Substitutions in a minibinder against Polyphaga lysozyme

The target is lysozyme from Polyphaga, with the sequence: MSCYPIVCFLFFCQVLAQERLQIVNLDAQCFRCLCYAATKCNLTLGCDGGYCGPYKISKIYWKDAGEVILPDDERERAGAYEDCAISYQCAQRVVLNYIAKYGRDCNDDGVTNCDDFTMINFNGGYQCKATLSRNEAGQSWLERYRLCNPETLL

The starting minibinder is: QQAGASSSESSRRLQAVMRRLRRAYENEADPDTKMTLLFALMMVVTFGDLSRDQIQAAIDLLEDLRASEDDDDLKQFMSHAARDARQERAQRQ

Predicted complex (target, then binder):
Amino acid sequence: MSCYPIVCFLFFCQVLAQERLQIVNLDAQCFRCLCYAATKCNLTLGCDGGYCGPYKISKIYWKDAGEVILPDDERERAGAYEDCAISYQCAQRVVLNYIAKYGRDCNDDGVTNCDDFTMINFNGGYQCKATLSRNEAGQSWLERYRLCNPETLL
Amino acid sequence: QQAGASSSESSRRLQAVMRRLRRAYENEADPDTKMTLLFALMMVVTFGDLSRDQIQAAIDLLEDLRASEDDDDLKQFMSHAARDARQERAQRQ
Repeated sequence: MSCYPIVCFLFFCQVLAQERLQIVNLDAQCFRCLCYAATKCNLTLGCDGGYCGPYKISKIYWKDAGEVILPDDERERAGAYEDCAISYQCAQRVVLNYIAKYGRDCNDDGVTNCDDFTMINFNGGYQCKATLSRNEAGQSWLERYRLCNPETLL
Repeated sequence: QQAGASSSESSRRLQAVMRRLRRAYENEADPDTKMTLLFALMMVVTFGDLSRDQIQAAIDLLEDLRASEDDDDLKQFMSHAARDARQERAQRQ
């Protein structure tokens, strides 16, 4: 019963969005921490090195998520992937679709939540259980994710 | 009229959510908590079934909050959020 007003507010927002989300533990704090782990949620990055936008979405990830496009865009248009991935809203739809497809208990702790979703986004859906601490990129990703802390507001 | 009643109820709930967001944001000192509140608003805009007028209300709120905000990261987010919300609004009836 120790529900802070902000936590209650975030819960109500999650309820309003839930019909399209269909993933219980993919909430506002999780979406924030997924992009923070990837790029510190940097909205000005554009595309670099085969990855685009605040969630660091590759073209393969985007295709696997169903080729989501911006409102009023066309899938066959050159640039449709890039423009969706650099938009935080469109990128969140890509992330939602990818997690809906591959979401599972990646760290074997008995629940499927944002810890697993960050592993999926770093490793890909097929090998989500691979440890992230094996190289500098994975260690940095984990450090940013932990710093963001998707459960801080409890 | 089920459709009408559902639309009115949804509109009242969204208005209440936006008033609570504004109050919570304006009373909050922690930029990270402020950012989470903004993400929550944009989840509603992105995944909720909002009308054009409801999306416009979210845009107006973002612009009001941005006008008073001093944190560069929060201001940048609200600018991008408003731009994306305008694109979303253009697709609604």

All structures and changes in binding described here are computed predictions, not measurements.

Round 1 makes Arg20Ile/Glu28Met/Phe47Leu in the binder. Arg20 lies against target Phe9 and Phe12, Glu28 grazes target Ile6, and Phe47 sits among target Ala17, Arg20, Leu21, Phe31, Gln92 and Leu96. The variant is predicted to bind more tightly and becomes the parent sequence. Ile20 adds target Pro5 and Met28 settles on target Ile6, while Leu47 gives up target Phe31 and Gln92. Replacing charges beside a nonpolar surface plausibly helps, though no substitution can be credited alone.

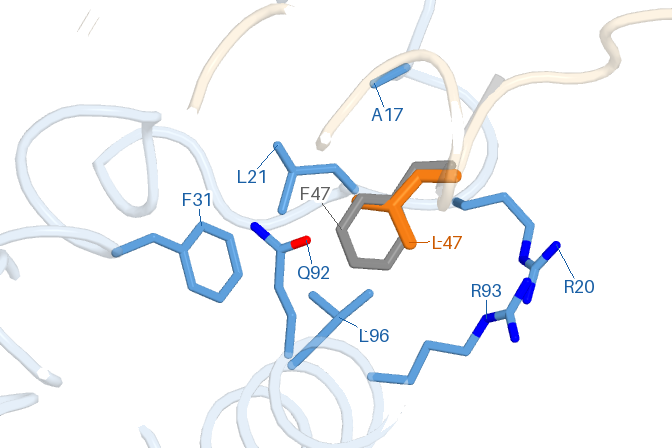
Phe47Leu near target Leu21, Phe31 and Leu96, with the old side chain gray, the new one orange and target residues blue. Dashes in these pictures mark polar contacts in a single prediction; the text follows the consensus of the predictions, so the two can differ.

Round 2 makes Leu47Phe/Glu88Ile. Leu47 touches target Ala17, Arg20, Leu21 and Leu96, and Glu88 forms a salt bridge with target Arg93. The prediction is an improvement, so the parent sequence now carries Arg20Ile/Glu28Met/Glu88Ile. The restored ring reaches target Phe31, Gln92 and Arg93, and Ile88 rests on target Gln89. Fuller packing may outweigh the lost salt bridge, which would be worth little if exposed to water.

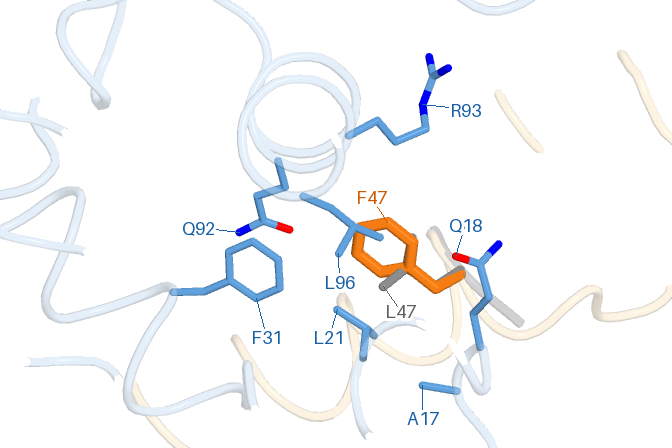
Leu47Phe among target Leu21, Phe31, Gln92, Arg93 and Leu96.

Round 3 tries Thr46Asp/Gln91Arg. Thr46, on helix 2, meets target Gln89 and Arg93, while Gln91, on helix 4, meets target Pro71 and Asp72. The binder ends up binding far worse in the model. Asp46 gains a salt bridge to target Arg93 but leaves Gln89, and Arg91 keeps only target Pro71. Binder Met43 and Phe47 also lose contacts, so the ion pair may not repay the disturbed packing.

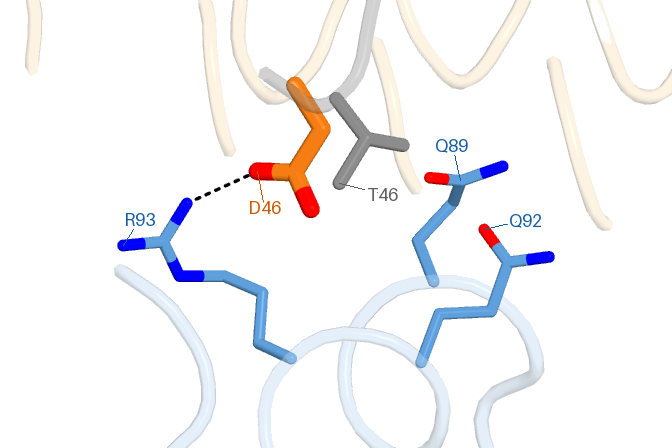
Thr46Asp beside target Gln89, Gln92 and Arg93.

Round 4 changes helix 4 with His80Val/Asp84Gln/Gln91Arg. His80 lies on target Leu43, Asp84 hydrogen-bonds to target Ser87 and the Gln89 backbone, and Gln91 touches target Pro71 and Asp72. Interaction is predicted to be strongly disfavoured. The binder cannot be placed reliably, so the cause is open, although Arg91 is shared with round 3.

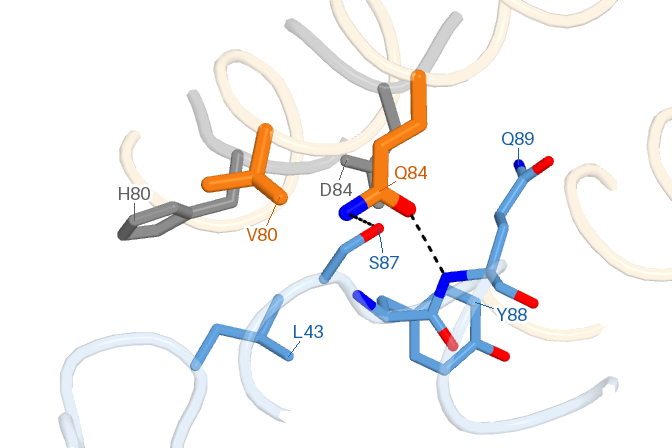
Asp84Gln and His80Val with target Leu43, Ser87, Tyr88 and Gln89.

Round 5 makes Leu21Gln/Met43Glu/Gln87Leu. Binder Leu21 touches target Phe9, and Gln87 touches target Pro71. Met43 is surrounded by target Cys13, Gln14, Ala17, Leu21, Asp27 and Ala28. The modelled complex appears much less stable, with no dependable binding arrangement. A reasonable suspect is Glu43, which would put a carboxylate in a largely nonpolar site near target Asp27.

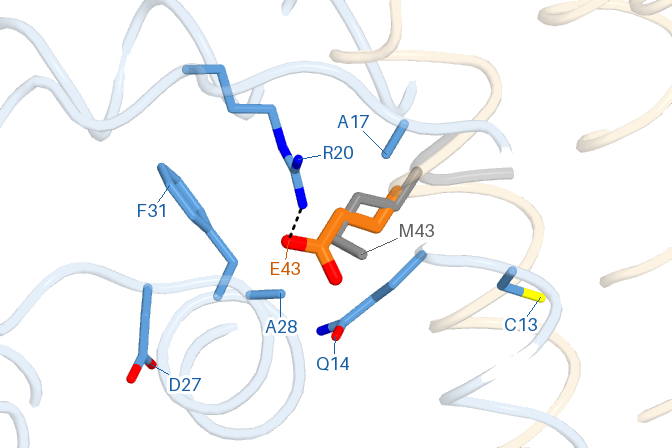
Met43Glu among target Cys13, Gln14, Ala17, Asp27 and Ala28.

Round 6 tests Ile20Phe/Leu37Val/Gln76Met. Ile20 covers target Pro5, Phe9 and Phe12, Leu37 meets target Ile6 and Phe9, and Gln76 brushes target Thr44. Judged against the parent sequence, the predicted hold is looser. Met76 sits more fully on target Thr44, but Phe20 retains only target Phe9, and Val37 just skims target Ile6 and Leu10. Both are still hydrophobic, so shape probably matters on this patch.

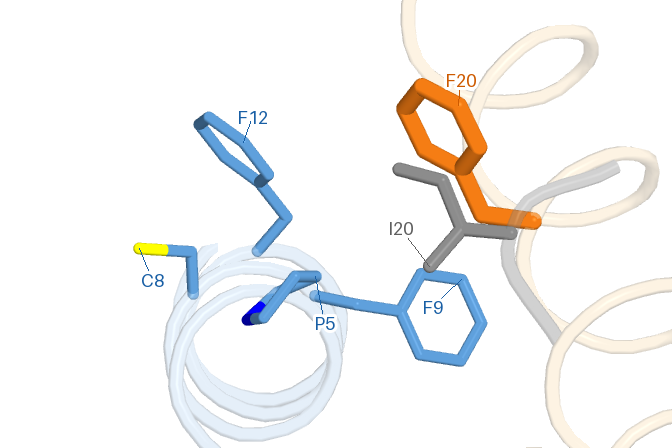
Ile20Phe beside target Pro5, Cys8, Phe9 and Phe12.

Round 7 makes Asp32Val/Phe39His/Leu41Met. Asp32 pairs with target Arg32, Phe39 nestles against target Phe31, Arg32, Cys35 and Tyr88, and Leu41 is at the fringe of target Phe9 and Cys13. The variant is predicted to bind much more loosely. Val32 cannot make the salt bridge, and Met41 stays peripheral. His39 hydrogen-bonds to target Tyr88 but loses Phe31 and Cys35, suggesting that a smaller, polar ring fills this site poorly.

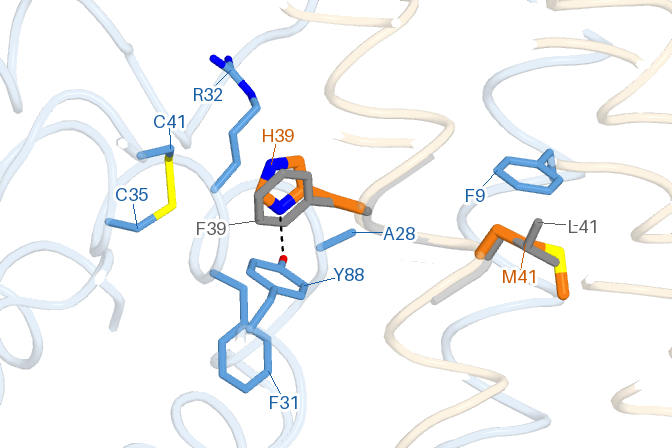
Phe39His and Leu41Met with target Phe9, Phe31, Arg32, Cys35 and Tyr88.

Round 8 tries Phe39Leu/Phe47Leu. Both rings touch target Phe31, with Phe39 also reaching target Cys35 and Tyr88, and Phe47 reaching target Leu21 and Leu96. The prediction is a large regression, and the binder's position becomes uncertain. Leu47 was tolerated in round 1, which points toward position 39 or the loss of both rings together.

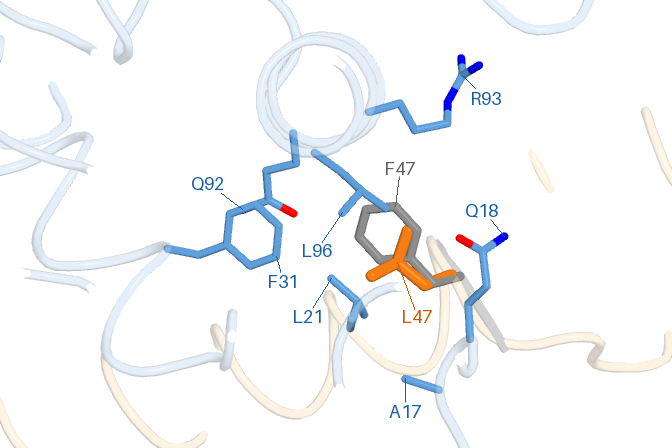
Phe47Leu superposed on the parent pose, near target Leu21, Phe31 and Leu96.

Round 9 makes Thr36Gln/Gln87Leu. Thr36 rests on target Gln29, and Gln87 on target Pro71. The binder is expected to bind worse. Leu87 keeps its partner, while Gln36 extends to target Arg32 and binder Asp32 loses its packing there. The longer side chain may crowd its neighbour, but the contacts offer only a weak explanation.

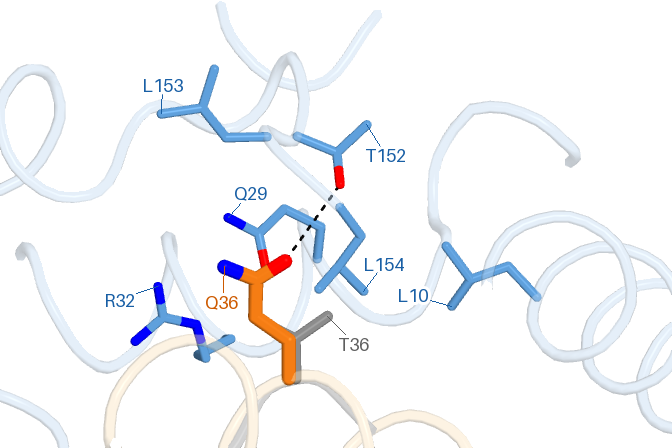
Thr36Gln near target Gln29, Arg32 and Leu153.

Round 10 tests Val17Tyr/Phe39Val/Phe47Trp. Val17, on helix 1, touches target Phe9, Phe12 and Leu16, while the two phenylalanines share target Phe31. Interaction is strongly disfavoured in the prediction, and no trustworthy complex emerges. Valine may underfill the site at 39, and the larger aromatics may overfill theirs, but these effects cannot be separated.

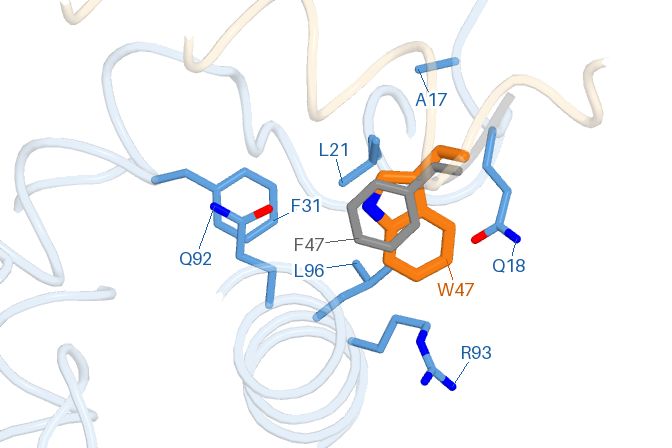
Phe47Trp superposed on the parent pose, near target Leu21, Phe31, Gln92 and Leu96.

Round 11 pairs Phe39His/Asp84Gln. Phe39 spans target Phe31, Arg32, Cys35 and Tyr88, and Asp84 bonds to target Ser87 and the Gln89 backbone. The computed complex appears far less stable. Gln84 preserves those hydrogen bonds, whereas His39 again trades target Phe31 and Cys35 for a bond to Tyr88. The repeated loss makes position 39 the likelier cause, though removing the charge at 84 may contribute.

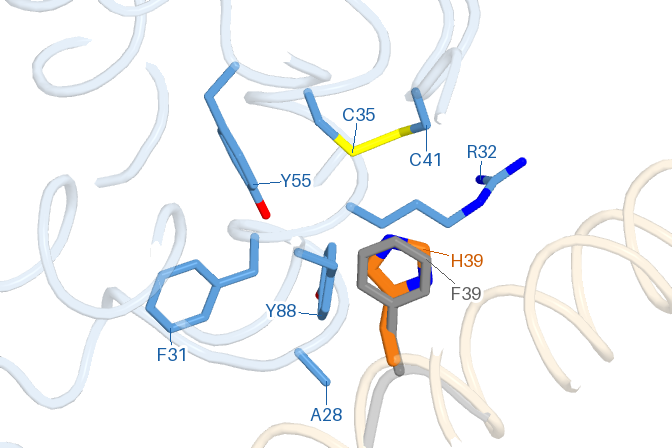
Phe39His among target Phe31, Arg32, Cys35 and Tyr88.

Round 12 makes Ile20Leu/Phe39Leu. Ile20 lies across target Pro5, Phe9 and Phe12, and Phe39 fills the site lined by target Phe31 and Cys35. The predicted hold is much looser. Leu20 keeps its partners and adds target Cys8, but Leu39, like histidine, retains only target Arg32 and Tyr88. Hydrophobicity alone seems insufficient at 39, where the reach of the phenyl ring probably counts.

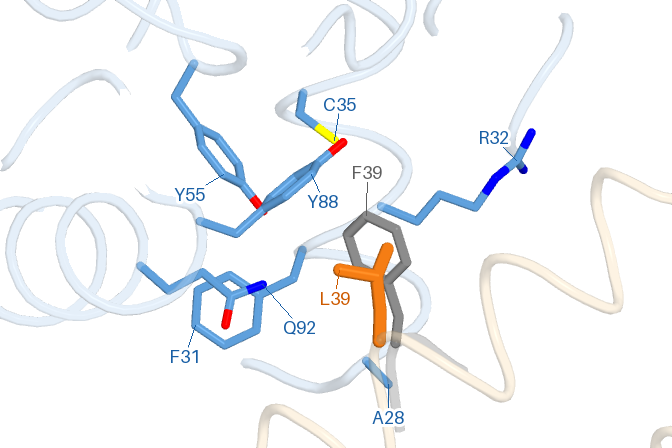
Phe39Leu among target Phe31, Arg32, Cys35 and Tyr88.

Round 13 tries Thr33Val/Leu37Asn/Thr46Arg. Thr33 grazes target Ile6, Leu37 contacts target Ile6 and Phe9, and Thr46 contacts target Gln89 and Arg93. Binding is predicted to be far weaker, without a well-defined placement. Asn37 would bring an amide to a greasy surface, and Arg46 a positive charge beside target Arg93. Since Asp46 also accompanied a loss, that position may prefer a small, neutral residue.

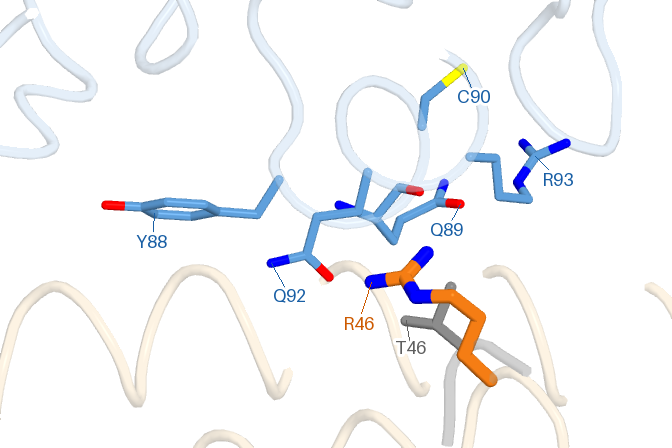
Thr46Arg superposed on the parent pose, near target Gln89, Gln92 and Arg93.

Round 14 makes Ile20Met/Asp84Asn. Ile20 covers target Pro5, Phe9 and Phe12, and Asp84 engages target Ser87 and Gln89. The model gives a large regression and cannot settle on an arrangement, leaving no contacts to explain it. An amide accepts hydrogen bonds less strongly than a carboxylate, which could count against both Asn84 and the earlier Gln84, but the more flexible Met20 may also be responsible.

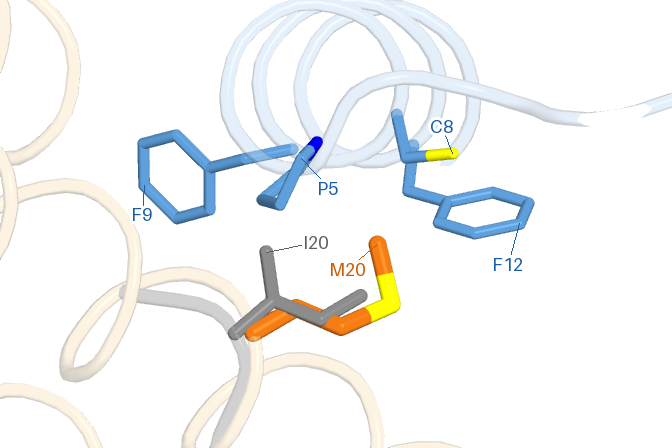
Ile20Met superposed on the parent pose, near target Pro5, Cys8, Phe9 and Phe12.

Round 15 tests Val17Trp/Leu37Phe/Gly48Lys. Val17 and Leu37 share target Phe9, while Gly48 lightly touches target Leu16, Ala17 and Gln18. The binder ends up binding far worse in the prediction, and it shifts on the target. Trp17 finds no consistent partner, Phe37 and Lys48 make only glancing contact, and binder Ile20 leaves target Pro5 and Phe9. The added bulk probably prevents the helices from seating closely.

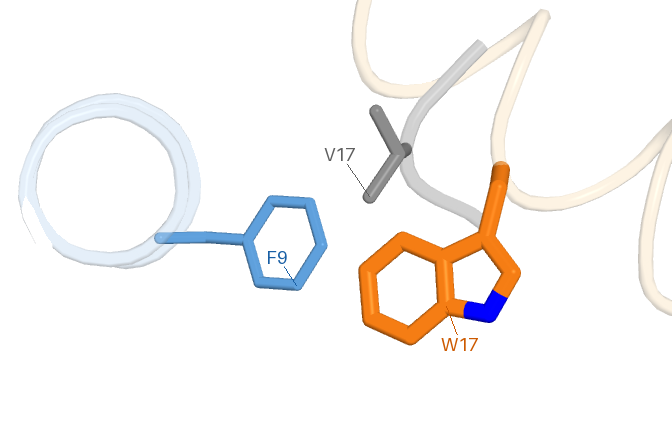
Val17Trp and target Phe9, with the parent binder superposed on the variant's pose.

Round 16 makes Arg13Tyr/Leu14Tyr/Phe47Met. Arg13 lies on target Leu16, which Leu14 also brushes, and Phe47 meets target Leu21, Phe31, Gln92, Arg93 and Leu96. Interaction is predicted to be strongly disfavoured. The tyrosines add no partners, Met47 exchanges target Gln92 and Arg93 for Arg20, and binder Ile20 loses target Pro5. These modest changes do not readily explain so large a drop.

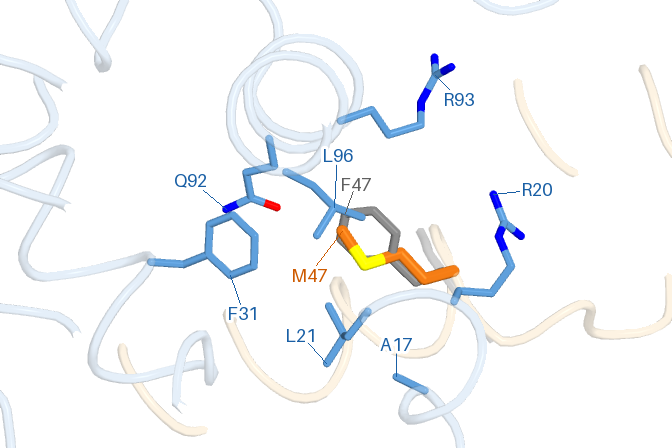
Phe47Met among target Arg20, Leu21, Phe31, Gln92, Arg93 and Leu96.

Round 17 pairs Leu37Val/Ile88His. Leu37 touches target Ile6 and Phe9, and Ile88 touches target Gln89. The modelled complex appears much less stable. Val37 keeps its partners this time, but His88 leaves target Gln89 and only skims Pro71. Binder Ile20, Asp32 and Met43 also lose contacts, suggesting a slightly poorer fit across the interface that either substitution could cause.

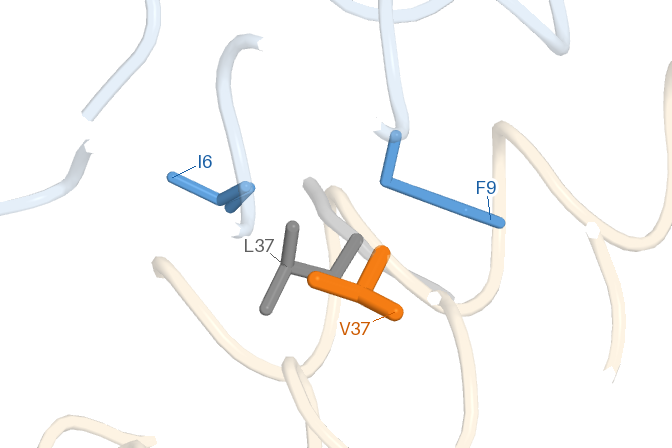
Leu37Val beside target Ile6 and Phe9.

The best design overall is that of round 2, which carries Arg20Ile/Glu28Met/Glu88Ile. It has a confidently modelled interface and is predicted to bind far better than the start. Its sequence is: QQAGASSSESSRRLQAVMRILRRAYENMADPDTKMTLLFALMMVVTFGDLSRDQIQAAIDLLEDLRASEDDDDLKQFMSHAARDARQIRAQRQ

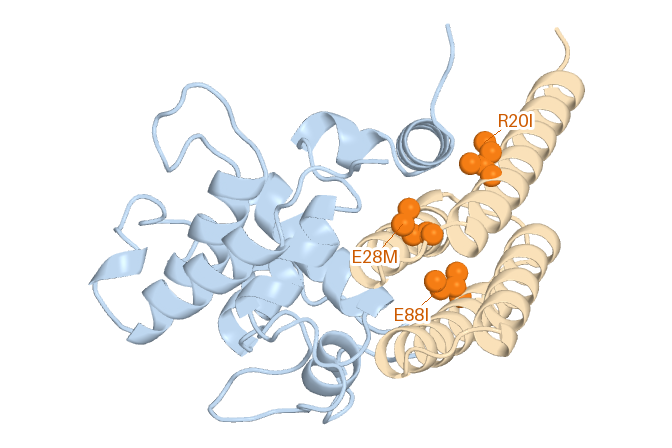
The final complex, with the target pale blue, the binder pale orange and side chains that differ from the start as orange spheres.

Because substitutions always came in groups, the preferences of single positions remain inferences. The predictions favour a closely fitted hydrophobic centre on binder helix 2, with Phe39 against target Phe31 and Cys35, Met43 among target Cys13, Ala17 and Leu21, and Phe47 toward target Leu96. The case for Phe39 is strongest, since every replacement accompanied a large predicted loss, whereas leucine at 47 was tolerated once. The target's Pro5, Ile6, Phe9 and Phe12 patch appears to want medium-sized aliphatic partners, supplied by binder Val17, Ile20, Leu21 and Leu37. Met28 is retained, but is not a clear contact in the final model.

Around that centre, the predictions favour keeping binder Asp32 opposite target Arg32, Asp84 at target Ser87 and the Gln89 backbone, small neutral threonines at 36 and 46, and Ile88 on target Gln89. They argue against large aromatics at binder positions 17, 20 and 37, charges at 43 or 46, arginine at 91, and giving up close packing to gain a hydrogen bond or salt bridge.